Engineer: The target is uL13, a protein of the large ribosomal subunit. Its sequence is: MKTFVAKPAEVKRDWFVVDAEGKTLGRLATEIALRLRGKHKAEYTPHVDTGDYIIVINAEKITVTGNKAKGKIYYHHTGFIGGIKAISFEDLIKRAPERVIEKAVKGMLPRGPLGRAMYRKLKVYAGTEHQHSAQQPQVLDI

The starting design is a 76-residue minibinder: GEEEELERLIRFNERVLAVKRRRLAELERIMEENAGRASRRQREEDMDEYMETAMNISFVEIVKSGLEERLRRVQQ

Backbone model:
């Protein structure tokens, strides 16, 4: 089989909108990560960002299942010198469900510039409205 | 079907975890070897990456756990 190698300027990117209502975090975040990485596209190339833009709405209505969610404590850097802060997953999902989806997806992306480029194509909104109507996103049912 | 898709998603997350856990172990070794010799900036950068990697692993574990629970329900 011949391998197609995509060049960044030649990559065509679509916009999709996904409704988180009625979805579980595990399935949603994984499918989003695969699409941000471009794994679903024929021109997939490991060192080139070939993924699409993904808008998530209704992040506040996401469902979390599985036994790992209970009691998990996360440490994160606050951006200040010496700033390490602990937050439980349960508190994070209550306070910022959009951040939960963002972090779950980010965890599945490569480190470094490539992963940051993929992550920038993810746009998560807590409620029903987003700011990307001009891009005419296609509804993605996952 | 749904069972096959869930298995595919779980396998993907297992591969992600393998990569991240290897990196975490590598960072632990780097920070241990550099104790007392690395600049403050380098030590802070290594610690930042370590904490981010650990957080990423934790989130992927939560994601995988949810997929596994769903898979068990589908198989009943």

What site does it cover?

Analyst: Its two helices lie across several target helices and the neighboring strands and loops, where hydrophobic patches sit among mostly positive charges. All structures and binding outcomes here are computed predictions, not experimental measurements.

Engineer: The first trial is F12→E, in helix 1. Would it disrupt binding?

Analyst: F12 rests against the target's T30, L34, R37 and M108. Yes, predicted binding is severely disrupted. The variant has no reliable pose, probably because a charged carboxylate cannot replace a ring on this largely nonpolar patch.

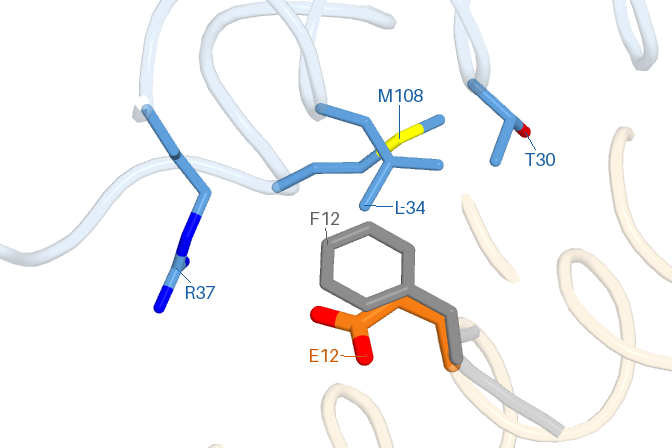
F12→E laid onto the earlier pose, with the old side chain gray, the new one orange, and target residues T30, L34, R37 and M108 blue. Throughout, dashed lines are the polar contacts of just the one model drawn; the text goes by what most predictions agree on, which may be fewer bonds.

Engineer: Does G66→Y, in helix 2, strengthen the binder's hold?

Analyst: The binder's glycine only grazes target T65 and G66. No, predicted binding weakens. Tyrosine reaches target L25, V64, T65 and F89, but contacts shift elsewhere, and binder E69 loses a hydrogen bond to the target backbone. The ring may crowd a close approach.

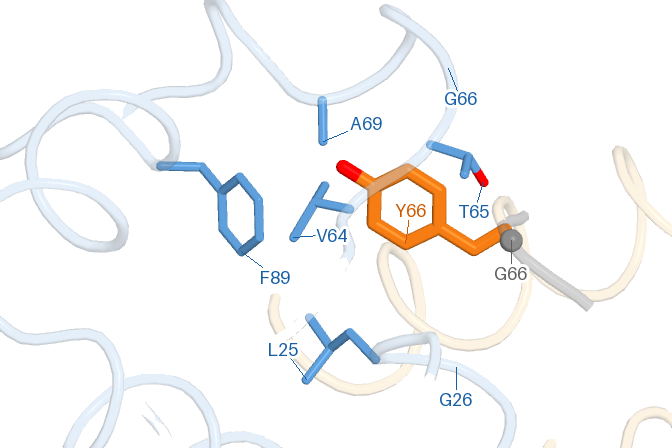
G66→Y with target L25, V64, T65 and F89.

Engineer: What does R23→Y do to affinity?

Analyst: R23, in helix 1, sits near the target's similarly positive R111. The mutation raises predicted affinity and is carried forward. Tyrosine lies against R111, plausibly replacing repulsion with a favorable contact between ring and arginine.

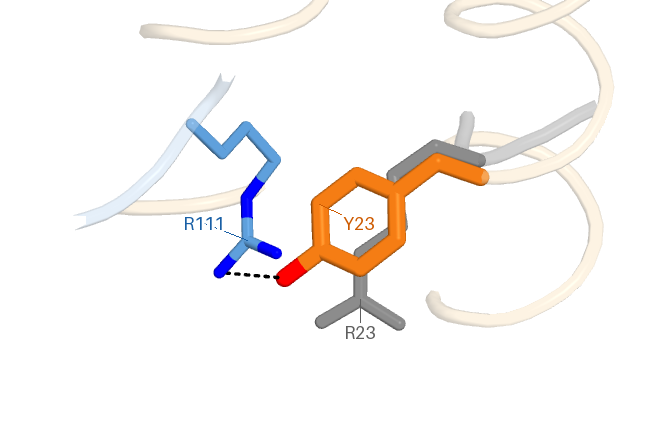
R23→Y with target R111.

Engineer: Would K20→G disrupt binding?

Analyst: K20, in helix 1, touches target G107 and hydrogen-bonds to the backbone of L109. Yes, modelled binding falls far below the best design so far, and no dependable pose emerges. Glycine removes the side chain making those contacts and may also loosen the helix.

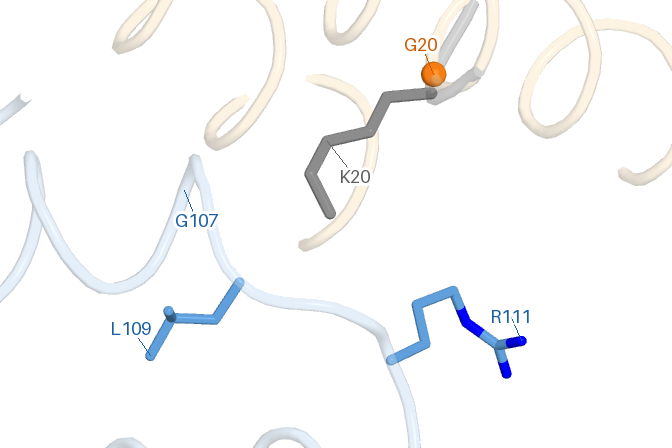
K20→G laid onto the earlier pose, with target G107, L109 and R111.

Engineer: Does L9→R strengthen the hold?

Analyst: L9, in helix 1, nestles against target R27 and T30. No, predicted binding gets much weaker, and the binder's placement becomes uncertain. Arginine likely spoils the nonpolar fit while bringing positive charge beside R27.

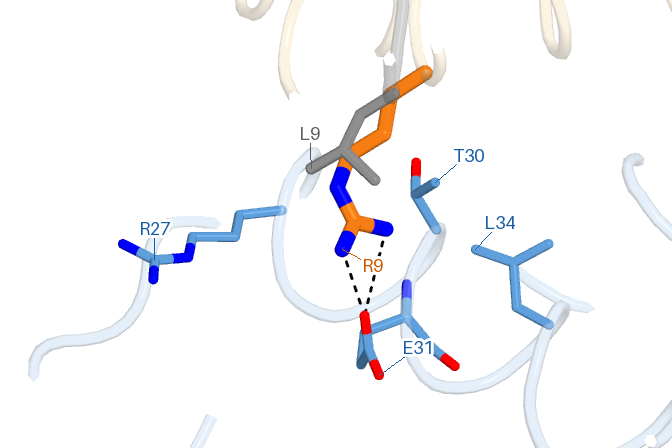
L9→R with target R27, T30, E31 and L34.

Engineer: What does S65→K do to affinity?

Analyst: S65, in helix 2, touches target K68 and hydrogen-bonds to the backbone of N67 and K68. Expected affinity drops. Lysine finds no lasting contact, suggesting that a short hydroxyl suits this stretch of backbone better than a long, positive side chain.

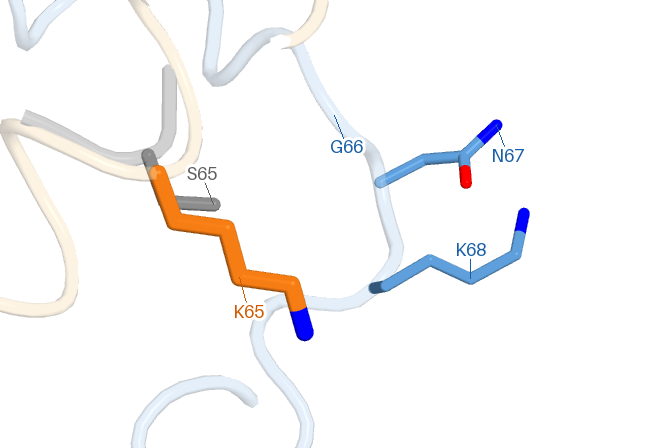
S65→K with target G66, N67 and K68.

Engineer: Would L67→G disrupt binding?

Analyst: L67, in helix 2, covers target G26 and R27. Yes, predicted binding suffers badly, leaving no trustworthy pose. Losing leucine probably opens a gap over the target helix, and glycine may destabilize the binder's own.

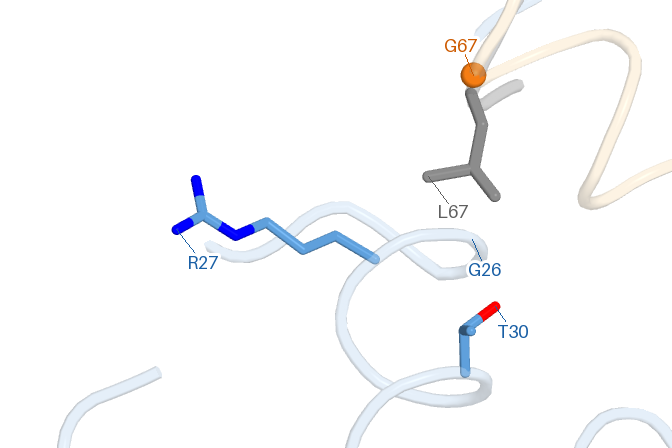
L67→G with target G26, R27 and T30.

Engineer: Does R72→L strengthen the hold?

Analyst: R72, late in helix 2, has no consistent target contact. No, computed binding stays roughly where it was. Leucine finds no partner either, which may explain the indifference, and arginine stays.

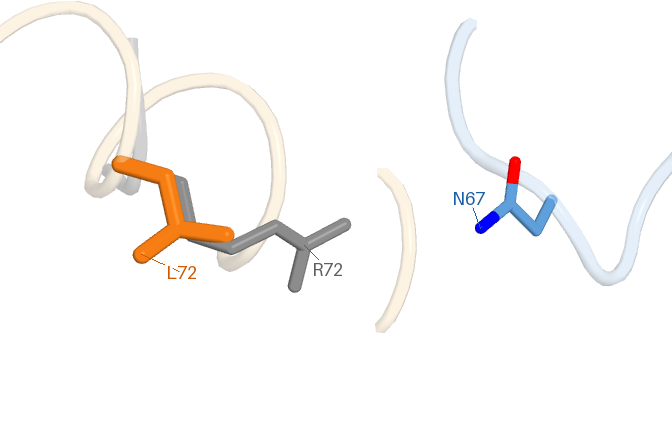
R72→L with target N67.

Engineer: What does L67→E do to affinity?

Analyst: This is again the leucine over target G26 and R27. Predicted affinity falls sharply. Glutamate still touches G26 and hydrogen-bonds to target T30, but the packing against R27 goes, as do binder E2's salt bridge to it and a hydrogen bond from binder S65. Together with the glycine trial, this suggests the position needs nonpolar bulk.

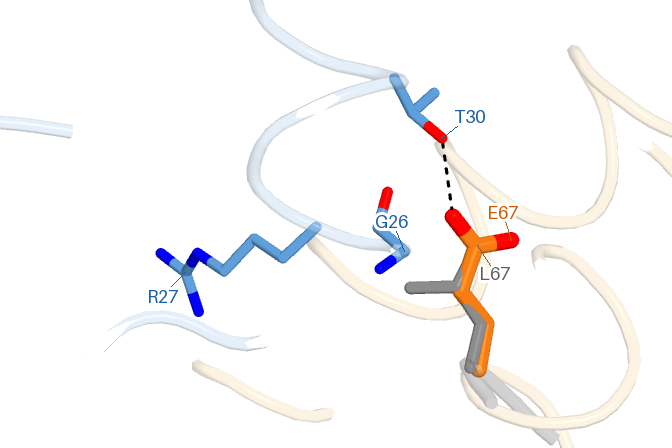
L67→E with target G26, R27 and T30.

Engineer: Would E52→Y disrupt binding?

Analyst: E52, in helix 2, forms a salt bridge with target K106. Yes, modelled binding is weaker. Tyrosine leans on K106 and hydrogen-bonds to it, but that apparently does not repay the lost charge pairing.

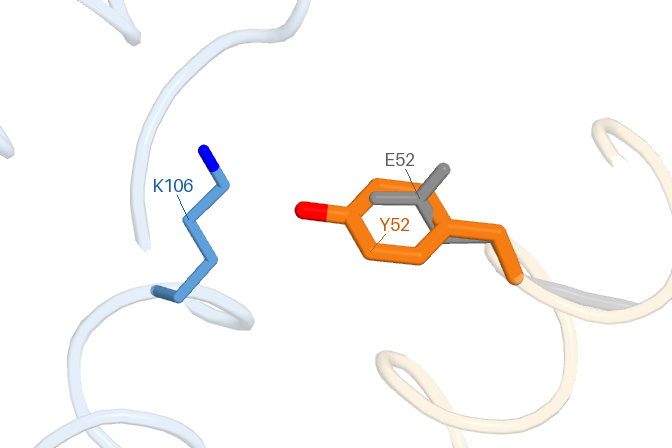
E52→Y with target K106.

Engineer: Does D48→A strengthen the hold?

Analyst: D48, in helix 2, makes no stable contact with the target. Yes, predicted binding strengthens, so this mutation joins R23→Y. Alanine settles against target H77, while binder E44 gains contact with target I81, and binder M55 with target Y74 and H76. Binder I62 loses target K72. A small, uncharged, helix-favoring residue may let this segment seat better on the strands.

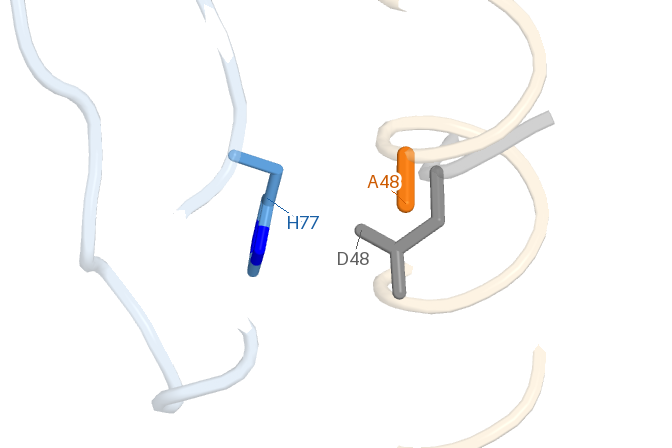
D48→A with target H77.

Engineer: What does E5→N do to affinity?

Analyst: E5, in helix 1, lies near another negative charge, target E31. Predicted affinity holds steady, and E5 stays. Asparagine only brushes target R27 and E31, so any repulsion relieved seems minor or offset elsewhere.

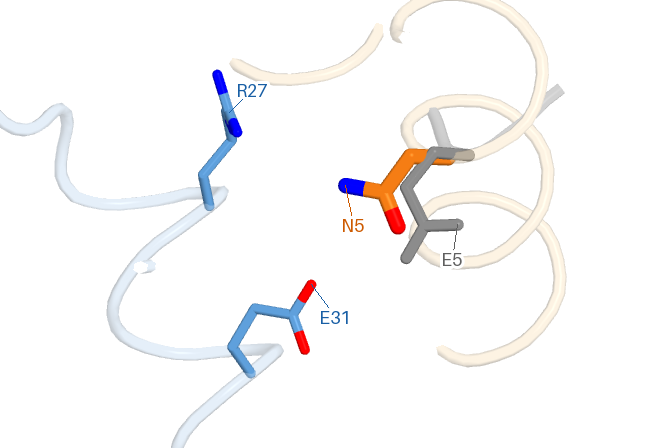
E5→N with target R27 and E31.

Engineer: Would V63→I disrupt binding?

Analyst: V63, in helix 2, fits against target G26 and M108. Yes, computed binding weakens. Isoleucine keeps both and adds target A104, but binder M55 loses target Y74 and H76, and binder I62 trades target K68 for K72. One extra carbon in a snug space may nudge the helix.

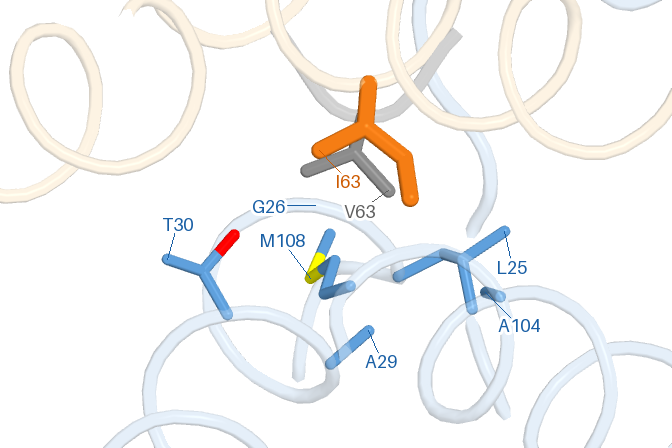
V63→I with target G26, A104 and M108.

Engineer: Does R70→E strengthen the hold?

Analyst: R70, in helix 2, puts positive charge near target R27. Yes, predicted binding is stronger, making this the best design so far. Glutamate forms a salt bridge with R27 and hydrogen bonds with target T24 and T65, and binder L6 now touches R27 too. Turning repulsion into attraction likely outweighs the losses, which include binder E69's hydrogen bond to the target backbone.

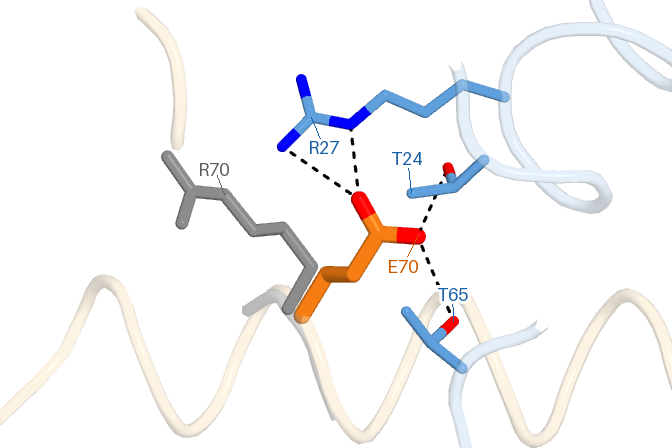
R70→E with target T24, R27 and T65.

Engineer: What does V16→F do to affinity?

Analyst: V16, in helix 1, sits on target M108. The mutation lowers expected affinity. Phenylalanine touches both M108 and target L109, but binder E61 loses its salt bridge with target K72. The ring may be too large to fit without shifting the binder.

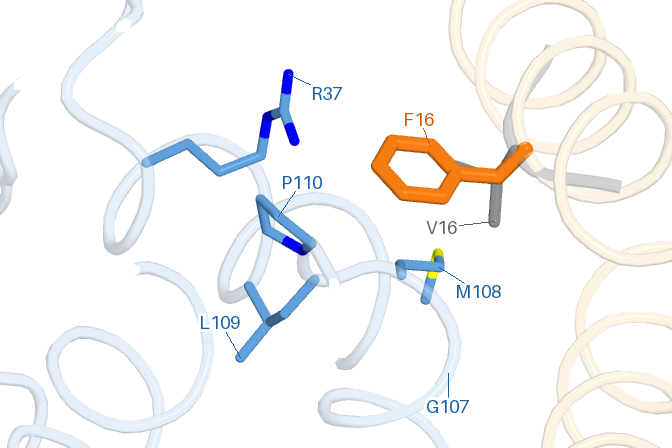
V16→F with target M108 and L109.

Engineer: Would A48→N disrupt binding?

Analyst: A48 is the helix 2 alanine against target H77. No, predicted binding looks undisturbed, though alanine is retained. Asparagine hardly reaches H77, so the earlier gain may owe more to removing aspartate's charge than to alanine's packing.

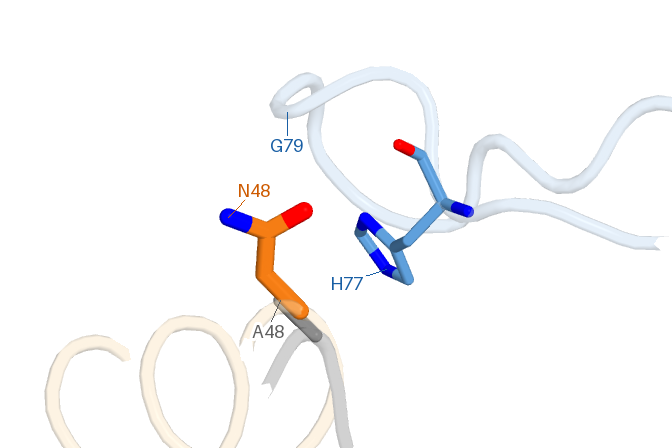
A48→N with target H77 and G79.

Engineer: Does F12→W strengthen the hold?

Analyst: F12 still covers target T30, L34, R37 and M108. No, modelled binding is about the same, and phenylalanine stays. Tryptophan keeps those contacts and adds target A33, while binder L9 loses target E31. Unlike glutamate, either aromatic ring seems to satisfy this patch.

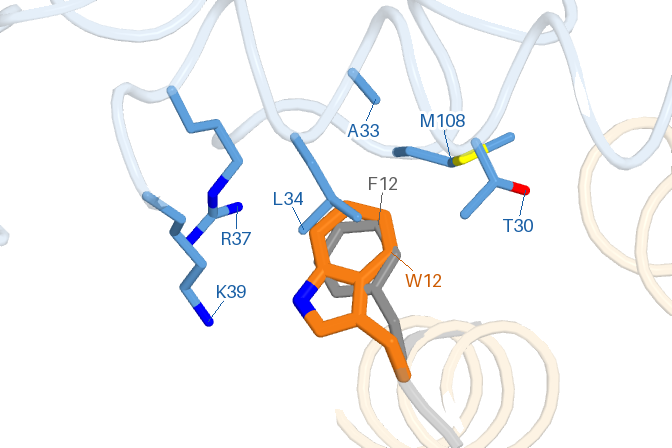
F12→W with target T30, A33, L34, R37 and M108.

Engineer: Which design is best overall?

Analyst: The one carrying R23→Y + D48→A + R70→E, which is predicted to bind far better than the start, with a confidently modelled interface: GEEEELERLIRFNERVLAVKRRYLAELERIMEENAGRASRRQREEDMAEYMETAMNISFVEIVKSGLEEELRRVQQ

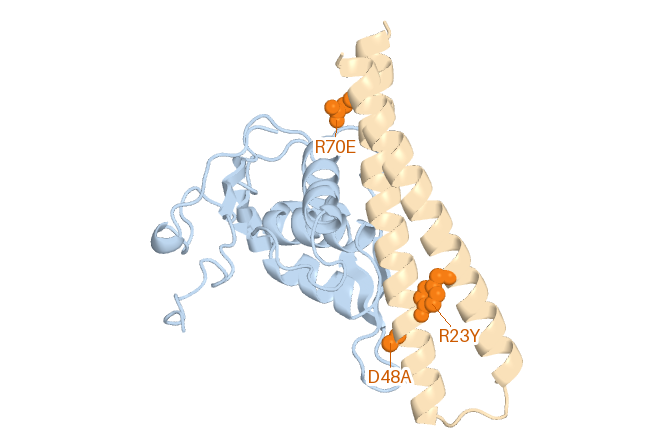
The whole final complex, with the target pale blue, the binder pale orange, and the side chains of R23→Y + D48→A + R70→E as orange spheres.

Engineer: What does this target want from a binder?

Analyst: The predictions favor a closely fitted nonpolar core over the target's G26, R27, T30 and M108. On the binder, that means an aromatic ring at 12, leucines at 9 and 67, and valines at 16 and 63. Binder M55, F59 and I62 extend the packing around target Y74 and F89, though no trial tests them.

Around that core, they favor partners for the target's positive charges: binder E70 for target R27, binder E52 for target K106, and binder Y23 for target R111. Binder position 48 does better small and uncharged. Binder K20, which hydrogen-bonds to the target backbone, is worth keeping. Serine also beats lysine at binder position 65, although its contacts do not persist in the final model.

They disfavor charging or stripping the core, placing arginine beside the target's arginines, and adding bulk at binder positions 16, 63 or 66. At all three, a larger side chain touches more of the target, yet predicted binding is weaker.